# Substitutions in a minibinder against a Mycolicibacterium sensor domain protein

The target was the Adenylyl/Guanylyl and SMODS C-terminal sensor domain-containing protein from Mycolicibacterium.

Target sequence: MVPSPWQATLVEACEKWNEIFGNAFPVVTSDELSMEVGDRSHAKHPRTKDWVVDLRPDCSVRISVQKLRGRKGKFRDYRSGGPPIFASAQTTLRFRALTSGDSGASIWWRVTNTGAHARETGVKQLRGDFFRGKGPDCKSPGDNPSINHESAAYTGAHIIEAFMVRGGRVIAQSEPFRVNVFSRKFPVFRR

Starting binder sequence: MSEEELSEEYKPMNKALEKLKEQGKSLEEVLYETLKEIAGDLFDEEEIKDMAEDFIDEIVEMYSEARDELPEELREKLDELLGEYMEE

Co-folded model of the target and the binder:
Amino acid sequence: MVPSPWQATLVEACEKWNEIFGNAFPVVTSDELSMEVGDRSHAKHPRTKDWVVDLRPDCSVRISVQKLRGRKGKFRDYRSGGPPIFASAQTTLRFRALTSGDSGASIWWRVTNTGAHARETGVKQLRGDFFRGKGPDCKSPGDNPSINHESAAYTGAHIIEAFMVRGGRVIAQSEPFRVNVFSRKFPVFRR
Amino acid sequence: MSEEELSEEYKPMNKALEKLKEQGKSLEEVLYETLKEIAGDLFDEEEIKDMAEDFIDEIVEMYSEARDELPEELREKLDELLGEYMEE
């Protein structure tokens, strides 16, 4: 299997750093990193919520994302398909649904995790269900459904989508937003 | 287990830290330059800088968790190298 160009580039970077740091630096392996979107057949169709897809040309929703790193609390804009993120509890992604055309529509989210790490951890970790936006703890419903917080827990290429729903109808759906998550081994710090 | 055996386990990193000090470059500079050389065609300069900072944050987190278990000599060098990144 041939790794994606970005996957190969990241491995090369880690190898070069290890040459400098005497094998004390993070090692990223192709087995722990996936930059290609995997199987997403587990993503639920709107019909599972008894919704009908009825896209309205005058309605739109897009996703804007900020990355919050650990205790530093700094937010930085993050683009779909941007640099990979470490699988870490310290990294939070704040997704904002930016809508037009119907301010009264409900905002719903679907996160679809792909890749071997999520699959091996458990079927539930693949996700694919519809939900209202999560608050800053990345677990509980938030105060504003237009905002969703996610932690980067599993390696793989993950897809985030936002939906405008009115009267049982999906009237707008965002383009898929891709987040690439990787893991690494830190041999010198292991116990 | 003797301290000499634990010191052998950490000798590669100790040598690497000495080499880095001789170069006069910060950890961030080394990470940024390496990523730009390899991935500069994929990501812009701000994204590469952000990646370098992400690697530093992960190293600091792992070091903070393991610090008390490391030999004192290595800990002193890592405190010096990482100190500017650990205050935030």

All structures and changes in binding described here were predicted by computation, not measured.

## The helical face and its margins

Trial 1 introduced L20->Y/I38->V/E61->K into the binder, whose L20 had touched target F21, I38 target T9, E12, A13 and K16, and E61 target Q90. The variant showed a predicted gain in affinity and became the parent sequence, the basis for further substitutions. Y20 and V38 kept the same partners, while K61 hydrogen-bonded to the backbone of target S88. That bond may have helped, although no substitution was tested alone.

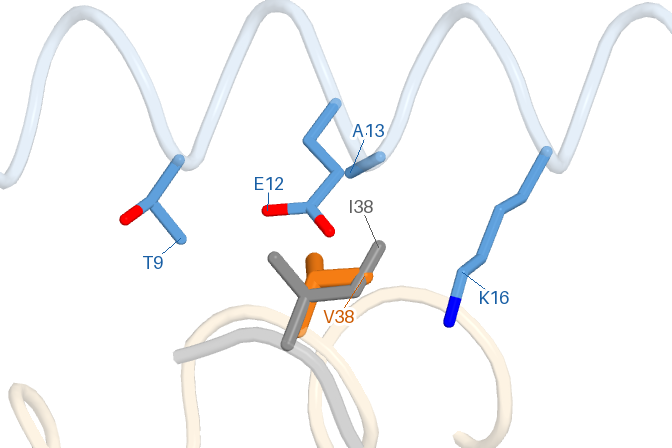
Binder I38->V beside target T9, E12, A13 and K16, with the old side chain gray, the new one orange and target residues blue. Only one of the repeated predictions is pictured each time, with dashes for its possible hydrogen bonds; the text goes by what most predictions agree on, which may be fewer bonds.

Trial 2 made M13->V/K61->S/E65->S. Binder M13 had contacted target A24, F25, V188 and F189, K61 had bonded to target S88, and E65 had grazed target R191. The resulting binder was predicted to grip less firmly than the parent sequence. V13 reached only target A24 and V188, and neither serine held a contact, suggesting that these side chains were too short.

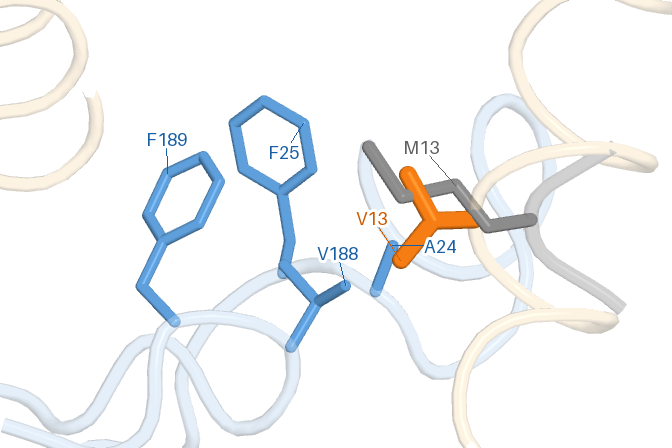
Binder M13->V with target A24, F25, V188 and F189.

Trial 3 combined Y20->N/F43->E/E88->D. Binder Y20 had rested on target F21, loop residue F43 on target W6, G82 and P83, and E88 had paired with target R71. The modelled variant ended up binding worse. E43 hydrogen-bonded to target W6 and paired with target R79, but left G82 and P83, while D88 lost the salt bridge. The new polar contacts apparently did not offset these losses.

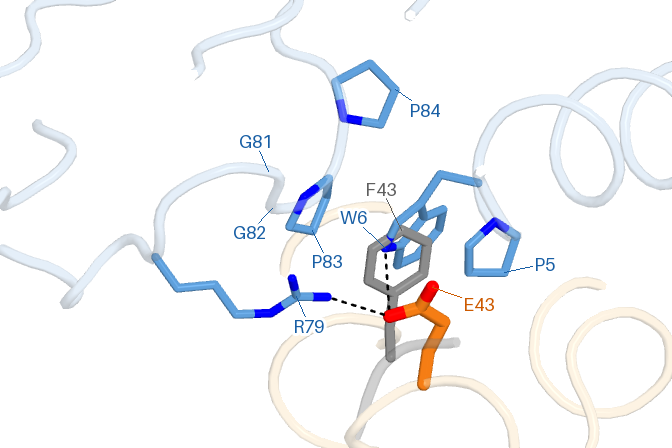
Binder F43->E near target W6, R79, G82 and P83.

Trial 4 assessed Y20->F/V30->F/I59->L. Binder Y20 and V30 had shared target F21, and I59 had lain against target F25, P26 and F186. The variant was predicted to underperform the parent sequence. The binder shifted, neither phenylalanine held a contact, and L59 retained only target F25. Added bulk at position 30 or altered branching at 59 may have spoiled the fit.

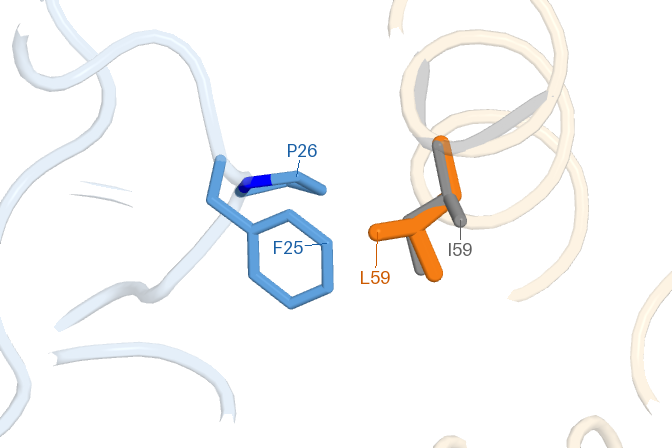
Binder I59->L with target F25 and P26, the old binder superimposed on the new pose.

Trial 5 tested E9->K/A16->M/E58->D. Binder E9 had paired with target R190, A16 had touched target F21, and E58 had engaged target F86, S88, R184 and F186. In silico, affinity declined sharply. K9 lay near target R191, a likely repulsion, and M16 still touched target F21. The shorter D58 kept the polar contacts but no longer reached either aromatic ring.

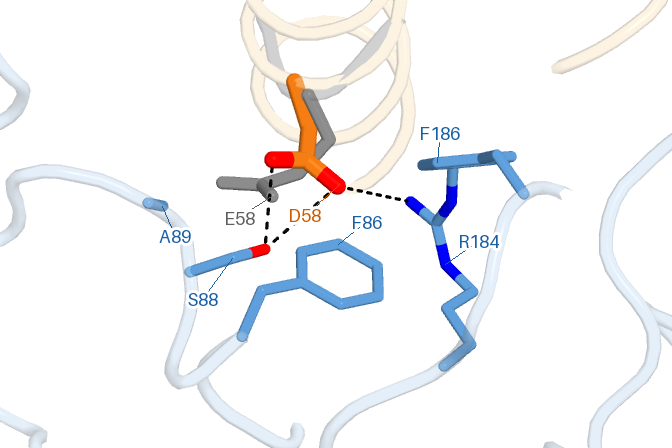
Binder E58->D among target F86, S88, R184 and F186.

Trial 6 made V38->A/E47->D/E65->Q. Binder V38 had spanned target T9, E12, A13 and K16, E47 had engaged target R79 and P83, and E65 had brushed target R191. The substitutions seemed to diminish predicted affinity greatly. D47 preserved its contacts and Q65 held none, while A38 reached only target T9, suggesting that a methyl group covered too little of this helix.

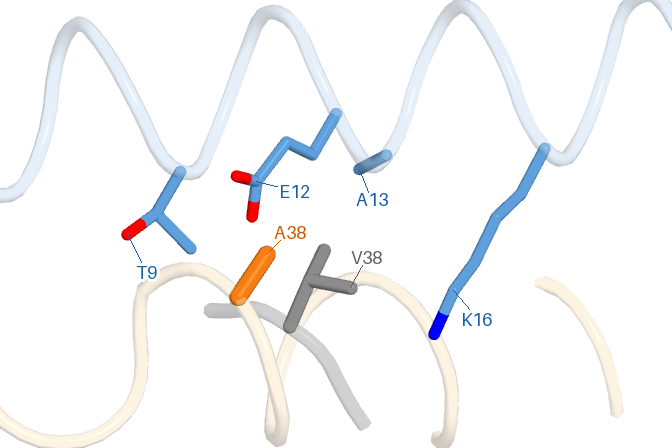
Binder V38->A against target T9, E12, A13 and K16.

## The aromatic core and the basic patch

Trial 7 introduced L27->E/E53->D. Binder L27 had contacted target F21, and E53 had formed salt bridges with target R69 and R76. The variant showed a loss in computed affinity. The binder moved, E27 left target F21, and D53 paired only with target R76. Either a charge at a hydrophobic contact or the shorter acid could have been responsible.

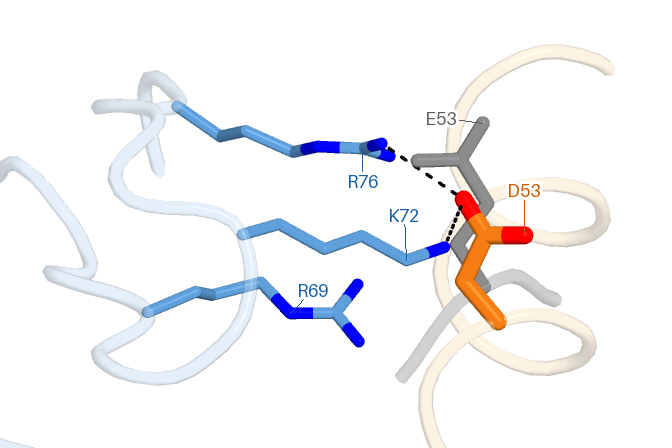
Binder E53->D near target R69, K72 and R76, the old binder overlaid on the new pose.

Trial 8 combined Y10->W/L27->M/T34->V. Binder Y10 had touched target V188, L27 target F21, and T34 target A13, K16 and W17. This yielded a binder expected to grip more firmly, which became the parent sequence. W10 settled on target A24, M27 and V34 kept the same partners, and binder E9 gained target N23, A24 and P187. Exchanging threonine's hydroxyl for a methyl plausibly suited target W17, though its contribution was not isolated.

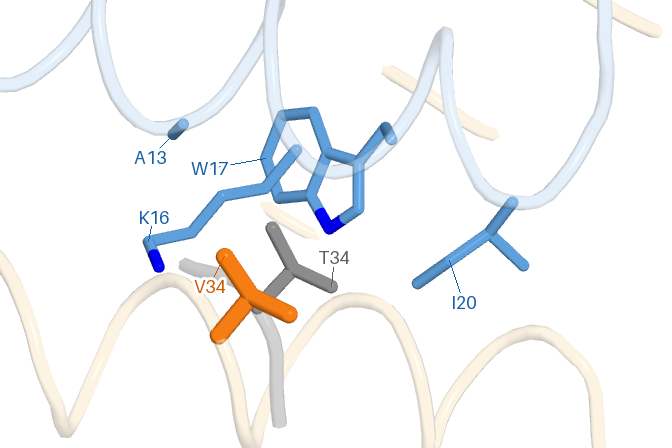
Binder T34->V with target A13, K16, W17 and I20.

Trial 9 tested A16->D/F43->W/F55->L. Binder A16 had sat against target I20 and F21, F43 against target W6 and P83, and F55 among target L10, C14, W17, F25 and F86. The modelled variant ended up binding far worse. W43 added target P84, but D16 only skimmed target I20, and L55 kept just target W17 and F86. An underfilled pocket and a charge facing nonpolar residues were both plausible causes.

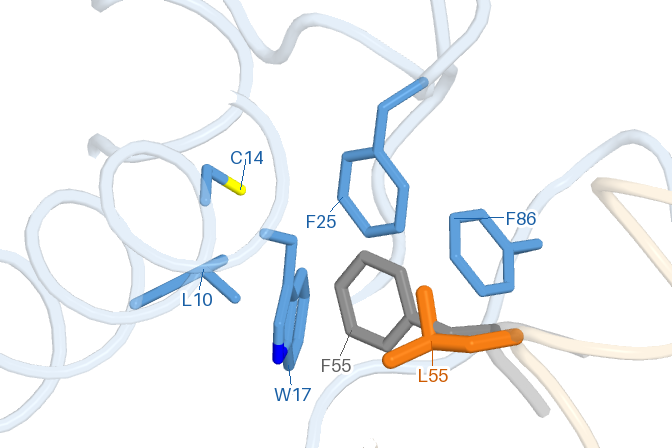
Binder F55->L among target L10, C14, W17, F25 and F86.

Trial 10 assessed W10->M/M27->F/D50->Y. Binder W10 had contacted target A24, M27 target F21, and D50 the basic target residues K67, R69 and R76. The variant was predicted to fall well short of the parent sequence. In a shifted pose, M10 and F27 made little or no contact, and Y50 leaned on target R76 without salt bridges. Removing the acid from this positive patch probably contributed.

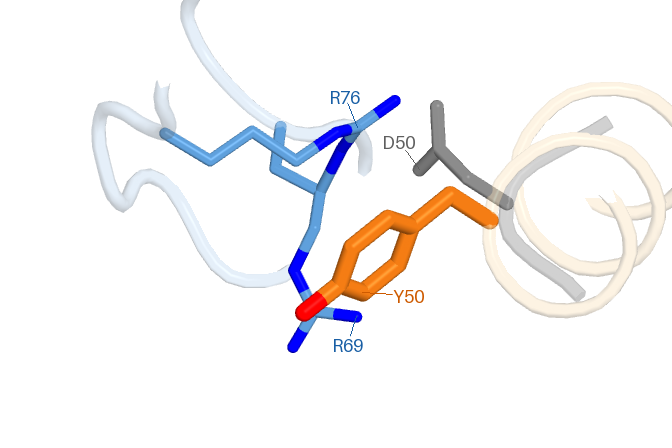
Binder D50->Y beside target R69 and R76, the old binder superimposed on the new pose.

Trial 11 made P12->I/A16->L/F55->T. Binder P12 had grazed target F21 and G22, A16 had touched target I20 and F21, and F55 had occupied the pocket beside target W17. Computed affinity fell steeply. The binder shifted, I12 and L16 held no contacts, and T55 reached only target F25. As with leucine, the smaller residue seemed unable to replace the ring.

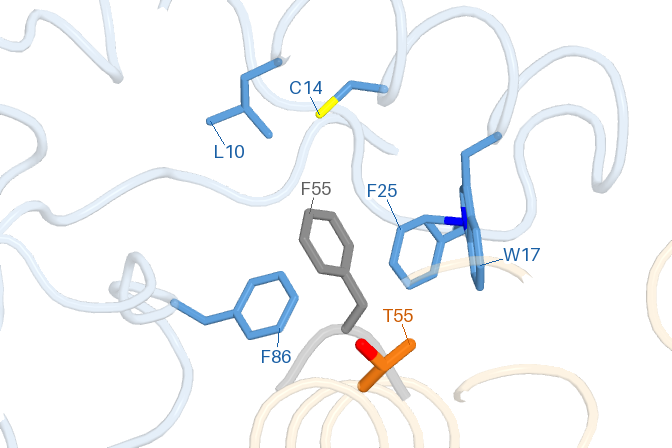
Binder F55->T with target L10, C14, W17, F25 and F86.

## The target loops around A24 and F189

Trial 12 introduced E9->L/A16->L. Binder E9 had lain against target N23, A24 and P187, and A16 against target I20 and F21. The pair appeared to weaken predicted affinity severely. Both leucines kept those partners, but binder M13 lost its backbone hydrogen bond with target F21, and binder M27 also left that residue. A bulkier position 16 may have wedged the surfaces apart.

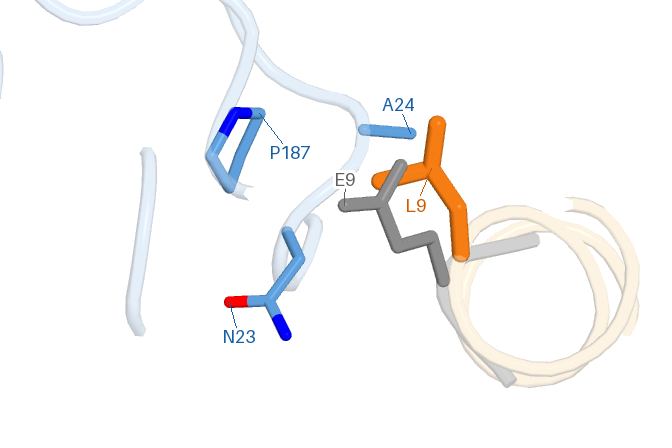
Binder E9->L beside target N23, A24 and P187.

Trial 13 combined E9->L/W10->Y/Y20->L. Binder E9 and W10 had both met the loop around target A24, and Y20 had touched target I20. The variant showed a predicted loss in affinity relative to the parent sequence. The pose changed and all three positions lost contact, suggesting that the binder's first helix was less well seated.

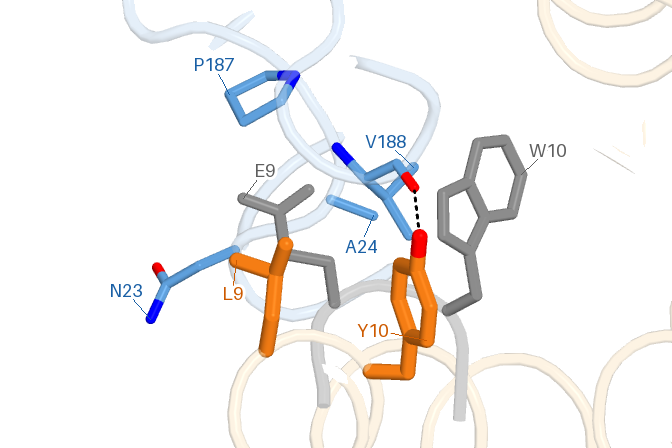
Binder E9->L/W10->Y near target N23, A24, P187 and V188.

Trial 14 tested E28->L/I59->A. Binder E28 had made no lasting contact, whereas I59 had rested on target F25 and P26. The resulting binder was predicted to grip much less firmly. L28 stayed off the target and A59 kept both partners, but binder E9 lost its loop contacts. Alanine may have packed more loosely, though the local contacts did not explain so large a loss.

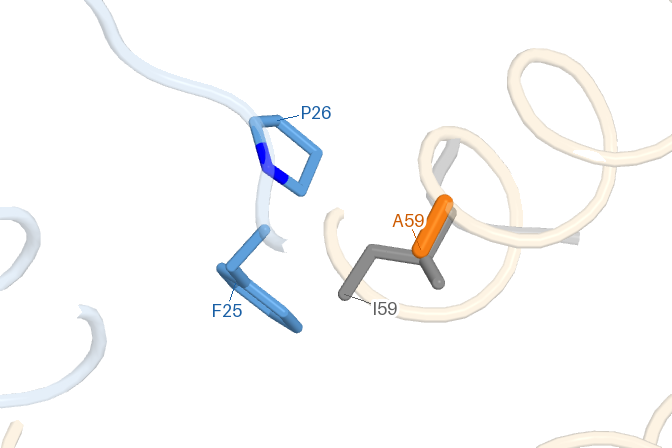
Binder I59->A against target F25 and P26.

Trial 15 made L31->V/E65->I. Binder L31 had contacted target W17 and F25, and E65 had brushed target R184 and F186. In the model, the variant ended up binding far worse. Neither new residue held a contact, and the binder was displaced. Valine was possibly too short to reach the aromatic pair.

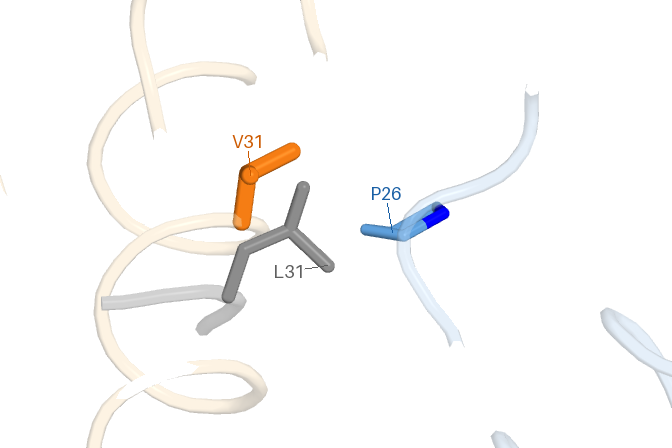
Binder L31->V near target P26, the old binder overlaid on the new pose.

Trial 16 assessed A66->I/E73->D, in the binder's third and fourth helices, where neither residue had consistently touched the target. The variant was predicted to outperform the parent sequence and was retained. I66 reached target F189, as did binder L6, while D73 made no lasting contact. Added hydrophobic packing was the likelier explanation, although the substitutions were not separated.

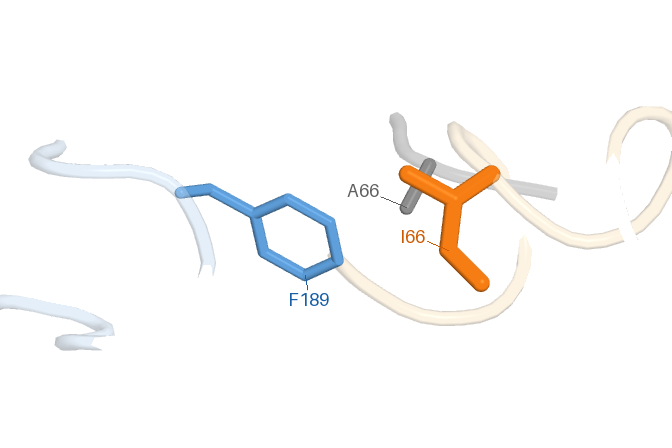
Binder A66->I beside target F189.

## The whole interface

The best design came from trial 16 and carried Y10->W/L20->Y/L27->M/T34->V/I38->V/E61->K/A66->I/E73->D. It was predicted to bind far better than the starting sequence, with a confidently modelled interface.

Final binder sequence: MSEEELSEEWKPMNKALEKYKEQGKSMEEVLYEVLKEVAGDLFDEEEIKDMAEDFIDEIVKMYSEIRDELPEDLREKLDELLGEYMEE

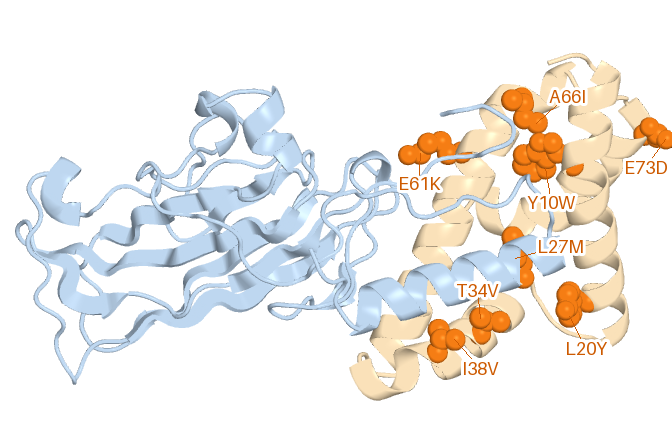
The whole complex, with the target pale blue, the binder pale orange and side chains differing from the start as orange spheres.

Because substitutions came in groups, preferences at single positions remained inferences. The predictions favored a hydrophobic core, with aromatic binder F55 in the pocket beside target W17, and aliphatic L31, V34, V38 and I59 along the neighboring helix and loop. Around target I20, F21 and A24, they favored a small binder A16, flexible M13 and M27, and aromatic W10 and Y20. Binder F43 suited target W6 and P83, and binder I66 suited target F189.

Among polar residues, the predictions favored binder acids E47, D50 and E53, with the unvaried D54 and D57, facing target K67, R69, R76 and R79. They also favored the long binder E58 and K61 near target S88, and keeping binder E9 and E65. They disfavored variants that enlarged position 16, shrank 13, 31, 55 or 59, cut 38 to alanine, put phenylalanine at 27 or 30, removed the acid at 50, or placed a charge at the hydrophobic contacts made by 16, 27 and 43.